Reshaping a nanobody against a response regulator domain

The starting design is a 118-residue nanobody that rests all three of its binding loops, or CDRs, against a response regulatory domain-containing protein from Verrucomicrobiota. Every structure and binding effect here is a prediction model's best guess, not a measurement.

Target: MKRKSHILAVDDEPIIGESIAFLLEAPHRKVVVASDGQQALALAAKEKFDIVITDHRMPRSGGLELVKKLRQRNYNGKIVILSAYLSPENIGTYEELAVDEVVGKPFDSTELRDIIADLEEEIDEAI

Starting design: EVQLVESGGGLVQAGGSLRLSCAASGSISRSNWQRWYRQAPGKQRELVASITRSGLKIYVDSVKGRFTISRDNAENTLYLQMNSLKPEDTAVYYCWDRRRGPSREYYWGQGTQVTVSS

Predicted complex (target, then binder):
Amino acid sequence: MKRKSHILAVDDEPIIGESIAFLLEAPHRKVVVASDGQQALALAAKEKFDIVITDHRMPRSGGLELVKKLRQRNYNGKIVILSAYLSPENIGTYEELAVDEVVGKPFDSTELRDIIADLEEEIDEAI
Amino acid sequence: EVQLVESGGGLVQAGGSLRLSCAASGSISRSNWQRWYRQAPGKQRELVASITRSGLKIYVDSVKGRFTISRDNAENTLYLQMNSLKPEDTAVYYCWDRRRGPSREYYWGQGTQVTVSS
């Protein structure tokens, strides 16, 4: 029996956040949506998330700053970045922060589902 | 255990082309983030190109328009097509592959020499 997978999806566009939650809907999942990095950090302080999915570009404070703060706070779960473009510097920094996947925008719904399922399998194998 | 094996390096004249390959050997595994690096004599190893599992491709400015990173997921092989080669491209080229797994493992290839003569 698989354990419940807790996912935090972070995107400043409400329609995109809701679309990710709908796309990933499943009986074994709880998907929580945050509209910015500050809300994401507050949620992560109150609940343990297995996977964080965040947009790279968000107003005021982007995905890179969120990931830095999560790792500084000892978040050791999986991190997925959504982005239309990353500079070589950005990709290097995400690698140093142990980001698990980077998904191009626009993304195929099947592709994101498959990536999340694979990450869930990796988490289950570690138990 | 996974080993990465580069091939396709060699000596080529400026303006020429080479295609590098990087194939996994050993146990079957799945890649989720792959790169090519290069190291010229006396210089630090530098990123050349990166490809994510989703197919997002990133290039350093010095190779944009000349190099193409790609992969064949069925063959678990990473490629670097290098066109319009310049003497400045002379280096040992390394593949780098981050494999999915509980420990977020990554691997380096042993490198393949590319020499571009003027």

Numbering runs sequentially along each chain rather than by an antibody scheme. The binder's Trp33 and Ile58 cover a hydrophobic patch around target Pro88, Ile91 and Val102, while its Thr52 and Ser54 hydrogen-bond to the backbone of a target strand. Several binder arginines pair with the target's Glu95, Asp100, Asp118 and Glu122.

The first candidate puts lysine in place of Tyr106, a CDR3 residue with no stable hold on the target. According to the structural model, this increases binding, and the candidate becomes the current lead. The lysine forms a salt bridge with target Glu95, the likely source of the gain.

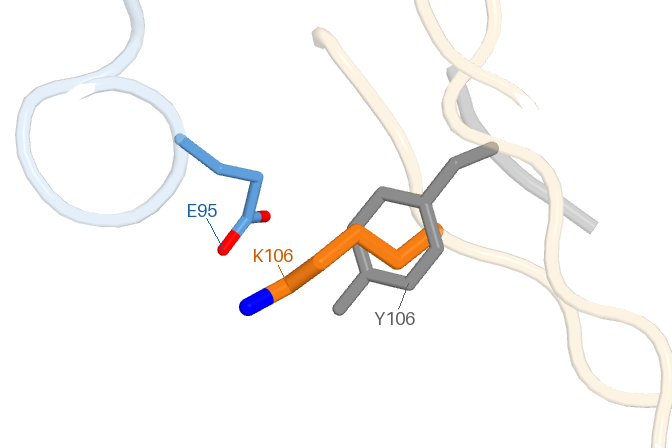
Lysine in place of Tyr106 beside target Glu95, with the old side chain gray, the new one orange and the target blue. Here and below, any dashes link polar atoms that lie close in one sampled model; the description keeps to bonds found in a majority of the models.

Next come tyrosine in place of Arg100 and asparagine in place of Gly101, both in CDR3. The arginine pairs with target Asp118, and the glycine backbone hydrogen-bonds to target Glu122. In silico, these changes should lower affinity, so they are dropped. Both new residues merely graze the target. Losing two polar links may be the cost, though neither change can be singled out.

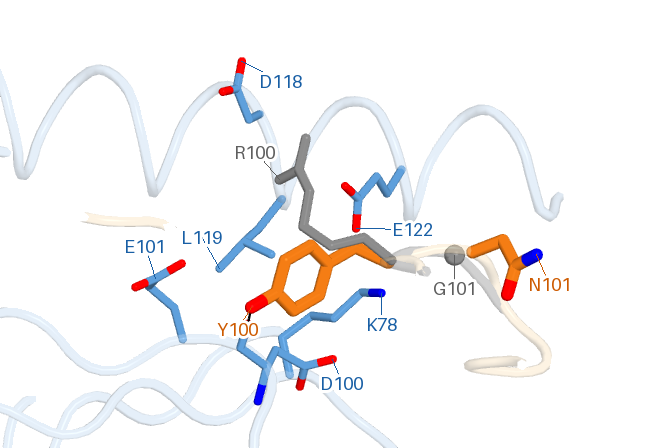
Tyrosine in place of Arg100 and asparagine in place of Gly101, near target Lys78, Asp118 and Glu122.

In CDR2, a candidate has phenylalanine in place of Leu56 and valine in place of Ile58. The leucine just brushes target Val102, while the isoleucine rests on target Pro88 and Ile91. With both installed, the nanobody is predicted to prove a superior binder, and both are kept. Valine preserves the isoleucine's contacts, and phenylalanine spreads across the target from Ser83 through Leu86 to Ile91, Val102 and Gly104. Fuller coverage of this patch is a plausible reason for the pair's advantage.

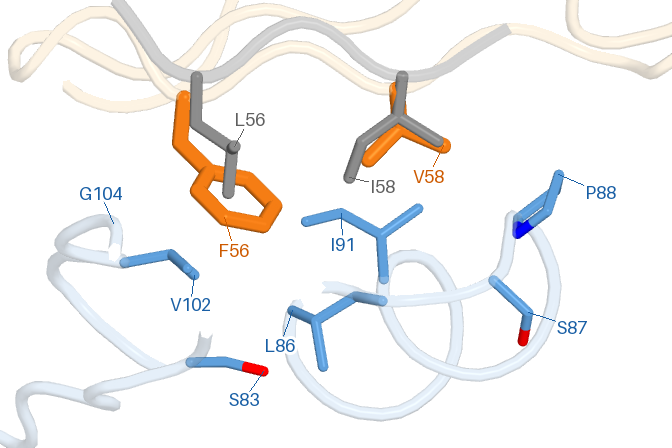
Phenylalanine in place of Leu56 and valine in place of Ile58, with target Leu86, Pro88, Ile91 and Val102.

Another candidate tries tyrosine in place of Arg98, a CDR3 residue that hydrogen-bonds to the backbone of target Val99. Taken on its own, the change appears to disfavor binding in the model, and arginine stays. The tyrosine only skims target Glu95, probably too little to repay the lost bond and positive charge.

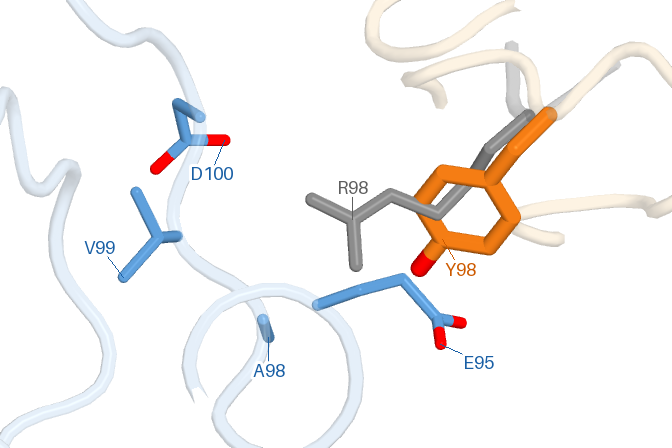
Tyrosine in place of Arg98, near target Glu95, Val99 and Asp100.

Farther along CDR3 comes tyrosine in place of Arg104, which touches target Ala98 and pairs with target Asp100 but sits near the target's positive Arg71 and Lys78. Carrying it, the binder is predicted to be little different from the current lead, which stands. The tyrosine finds no lasting contact, so lost attraction and relieved repulsion may roughly cancel.

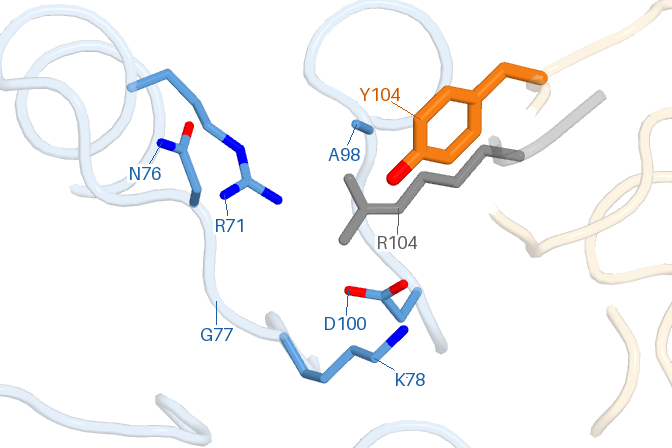
Tyrosine in place of Arg104, with target Arg71, Lys78 and Asp100.

The next change is glutamate in place of Tyr59, a CDR2 residue that lightly touches target Pro88. According to the structural model, binding is essentially unaffected, and the change is set aside. The glutamate makes no stable contact, which suggests a position at the rim of the interface.

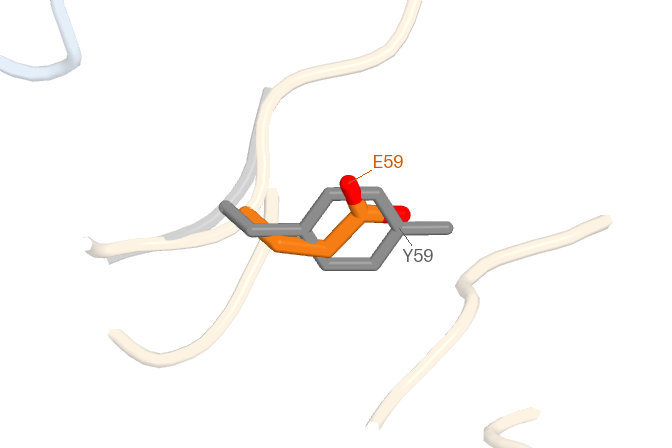
Glutamate in place of Tyr59, with no target residue near enough to draw.

One candidate combines leucine in place of Phe56 with threonine in place of Arg104, altering both the ring on the hydrophobic patch and the partner of target Asp100. In silico, this should lower affinity sharply, and the current lead stays. Leucine holds only target Leu86, threonine holds nothing steadily, and the binder's Trp33 loses target Val99. Since Arg104 was already replaced without evident cost, the missing ring is the likelier cause.

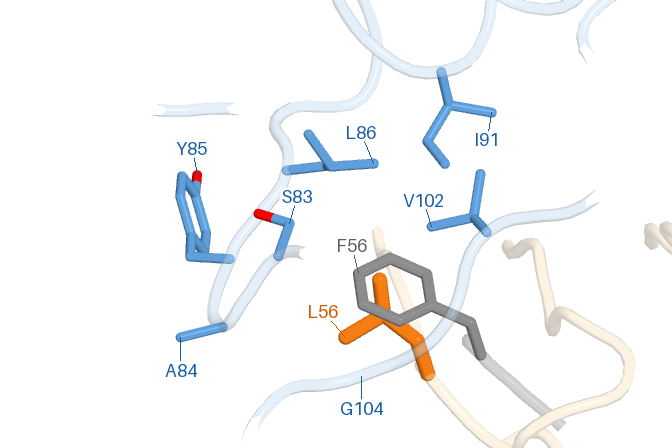
Leucine in place of Phe56, with target Tyr85, Leu86, Ile91 and Val102.

Then comes aspartate in place of Thr52, a CDR2 residue that lies against target Val102 and hydrogen-bonds to its backbone. With aspartate installed, the nanobody is expected to prove a far inferior binder, and the change is discarded. The model cannot place the binder reliably, so there are no contacts to interpret. A negative charge may be hard to bury so close to target Glu101.

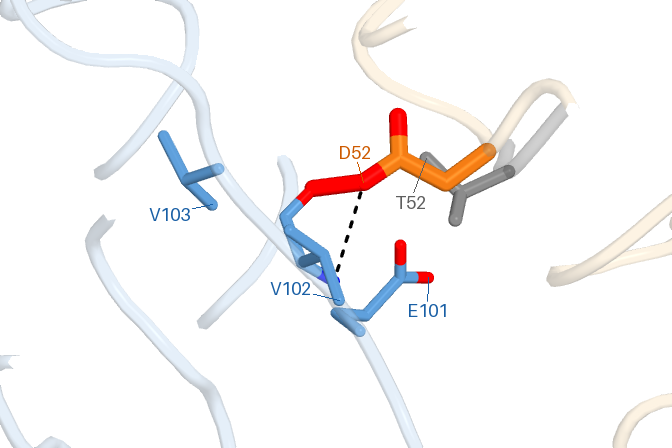
Aspartate in place of Thr52, beside target Glu101, Val102 and Val103.

In CDR3, histidine goes in place of Trp96, whose ring leans on target Glu95. By itself, this appears to disfavor binding in the prediction, so tryptophan remains. Histidine hardly reaches that glutamate, and the binder's Thr52 loses its backbone bond. The smaller ring probably leaves the area underfilled.

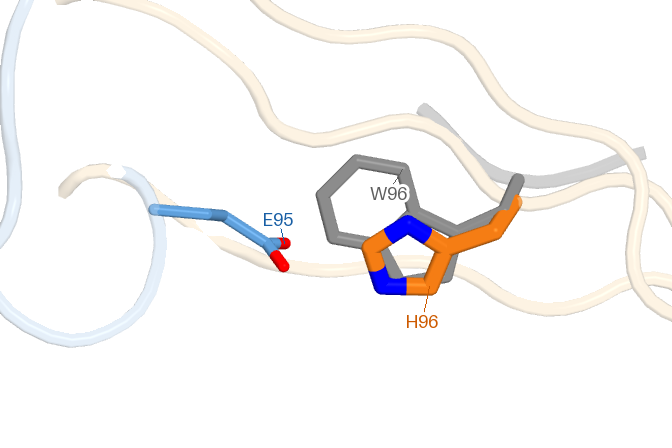
Histidine in place of Trp96, next to target Glu95.

The following candidate has tyrosine in place of both Phe56, on the hydrophobic patch, and Gly101, whose backbone bonds to target Glu122. Carrying both, the binder is modelled as about equal to the current lead, and neither is adopted. The new Tyr56 retains much of the packing and hydrogen-bonds to the backbone of target Tyr85 and Leu86, while the new Tyr101 makes only glancing contacts. Either ring seems acceptable at position 56, although the two changes could offset each other.

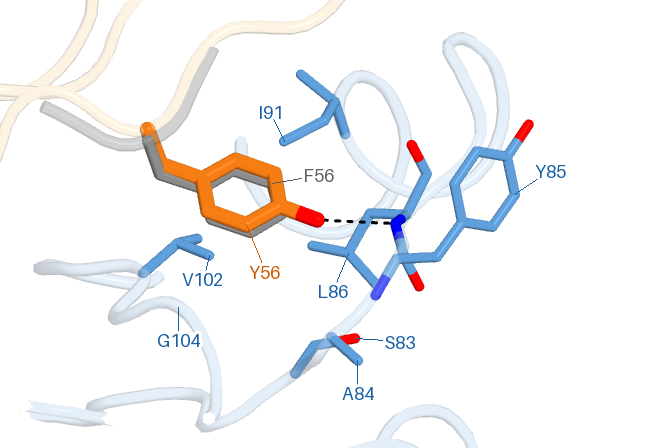
Tyrosine in place of Phe56, with target Tyr85, Leu86, Ile91 and Val102.

Next are valine in place of Pro102, which grazes target Ala126, and glutamine in place of Arg104, still paired with target Asp100. The structural model has these CDR3 changes leaving binding about the same, so the current lead holds. Valine has no regular partner and glutamine only brushes target Ala98, suggesting that this stretch contributes little here.

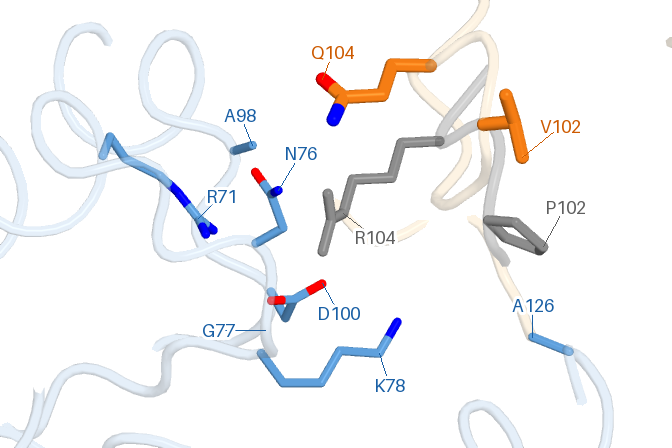
Valine in place of Pro102 and glutamine in place of Arg104, with target Ala98, Asp100 and Ala126.

Back in CDR2, asparagine goes in place of Arg53, which forms a salt bridge with target Asp118. In silico, this should raise affinity, and it joins the current lead. The asparagine scarcely touches target Glu101. Elsewhere, the binder's Asn32 gains a bond to the backbone of target Val99 as its Thr52 loses one to target Val102. The binder may settle differently, but the contacts do not clearly explain the gain.

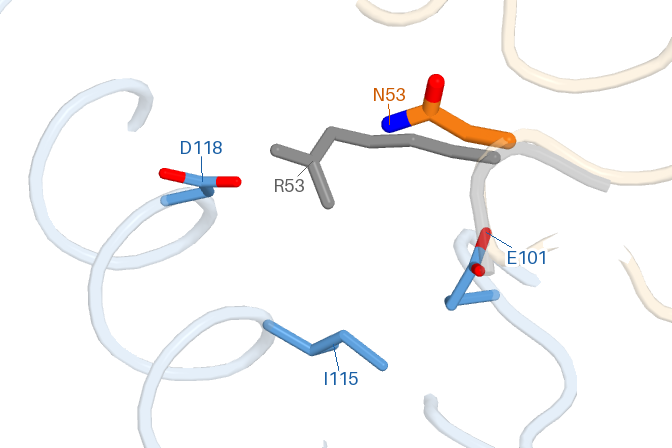
Asparagine in place of Arg53, near target Glu101, Ile115 and Asp118.

On that background come tyrosine in place of Arg98 and leucine in place of Arg100. These arginines now pair with target Glu95 and Glu122, respectively. With both changes installed, the nanobody is predicted to prove a roughly equivalent binder, and neither is kept. Tyrosine lies against target Glu95, leucine against target Asp100, and the binder's Ser31 bonds to target Glu122. The same tyrosine was unfavorable earlier, so the leucine or the new background may compensate.

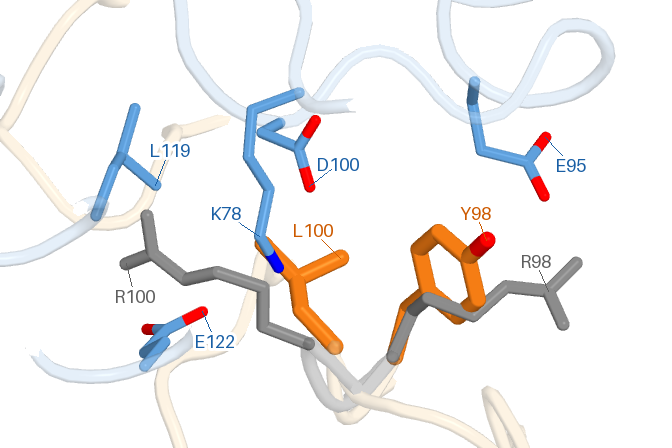
Tyrosine in place of Arg98 and leucine in place of Arg100, with target Glu95, Asp100 and Glu122.

A further candidate has tyrosine in place of Asn32 and valine in place of Phe56. The CDR1 asparagine bonds to the backbone of target Val99 and touches target Asp100, while the phenylalanine covers the hydrophobic patch. Together, the changes appear to strongly disfavor binding in the model, and both are dropped. Tyrosine hydrogen-bonds to target Asp100 and Glu122, but valine reaches only target Val102 and Val103. Losing the ring is again the likely cost, though the tyrosine may share the blame.

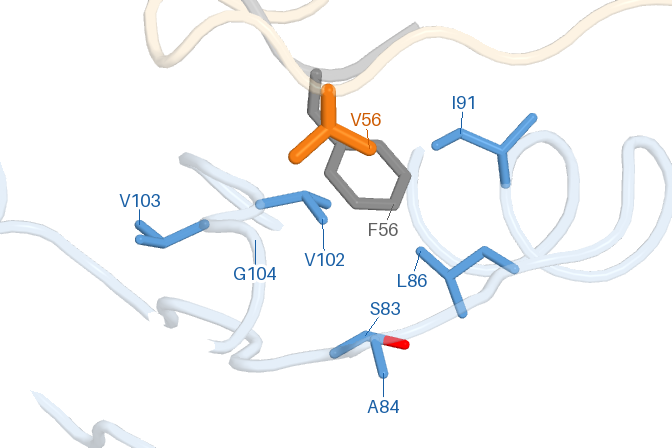
Valine in place of Phe56, with target Leu86, Ile91, Val102 and Val103.

Another pairing is threonine in place of Arg30, in CDR1, and tyrosine in place of Arg104. In the current lead, these arginines form salt bridges with target Glu125 and Glu95, respectively. Carrying both changes, the binder is predicted to be weaker than the current lead, so they are left behind. Threonine has no firm contact, tyrosine bonds to target Asp100, and the binder's Arg35 loses its own bridge to target Glu95. Reduced charge pairing is a likely reason, with each change's share unknown.

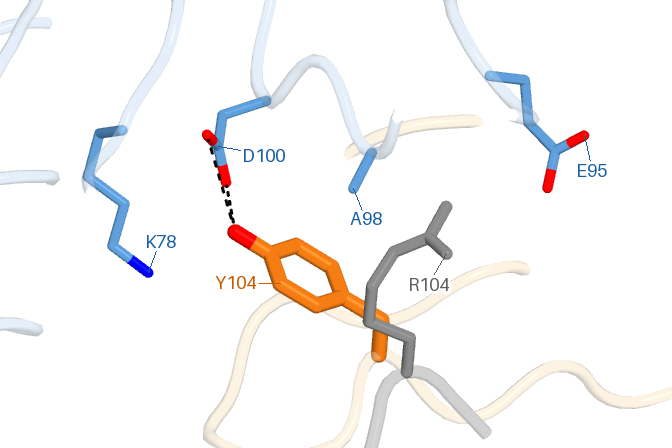
Tyrosine in place of Arg104, with target Glu95, Ala98 and Asp100.

The next candidate puts leucine in place of Tyr59, which brushes target Pro88, and threonine in place of Arg100, the partner of target Glu122. According to the structural model, the pair increases binding, and both are kept. Leucine still just grazes target Pro88, and threonine only skims target Asp100 and Glu122. Meanwhile, the binder's Ser31 bonds to target Glu122, and its Trp33 trades a bond to the backbone of target Val99 for one to target Asp100. The same shifts accompanied leucine at position 100 without a net gain, so they do not fully explain the result.

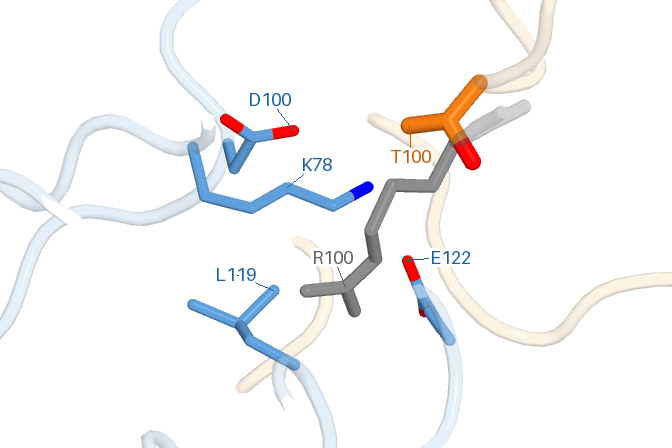
Threonine in place of Arg100, with target Lys78, Asp100 and Glu122.

That candidate is the best overall, with a confidently modelled interface and far better predicted binding than the start. It carries Asn53, Phe56, Val58, Leu59, Thr100 and Lys106.

Final design: EVQLVESGGGLVQAGGSLRLSCAASGSISRSNWQRWYRQAPGKQRELVASITNSGFKVLVDSVKGRFTISRDNAENTLYLQMNSLKPEDTAVYYCWDRRTGPSREKYWGQGTQVTVSS

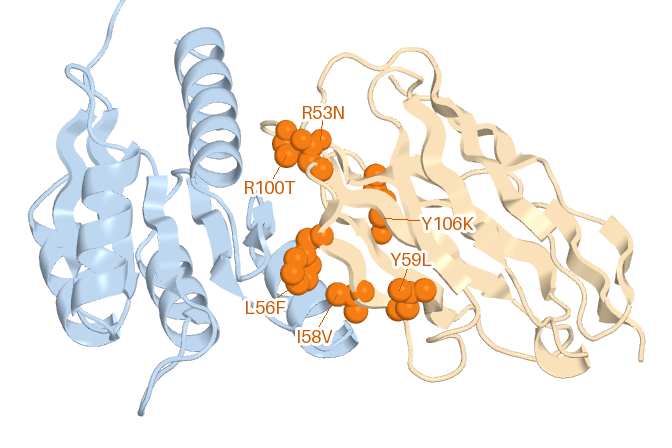
The final complex, with the target pale blue, the binder pale orange and the side chains that differ from the start as orange spheres.

Against this target, the predictions favor covering the hydrophobic patch at target Leu86, Pro88, Ile91 and Val102. The binder does so with Trp33, a branched hydrophobic residue at 58 and an aromatic ring at 56, either phenylalanine or apparently tyrosine. Beside them, its small, neutral Thr52 and Ser54 hydrogen-bond to the target strand. Target Glu95 is the other anchor, met by the large ring of the binder's Trp96 and the positive charges of its Arg35, Arg98 and Arg104. Lysine at 106 is also favored, although its salt bridge is absent from the final model.

The predictions argue against leucine or valine at 56, aspartate at 52 and histidine at 96. Yet not every salt bridge needs saving: the best design has shorter, neutral polar residues at 53 and 100, where arginines once reached for target Asp118 and Glu122.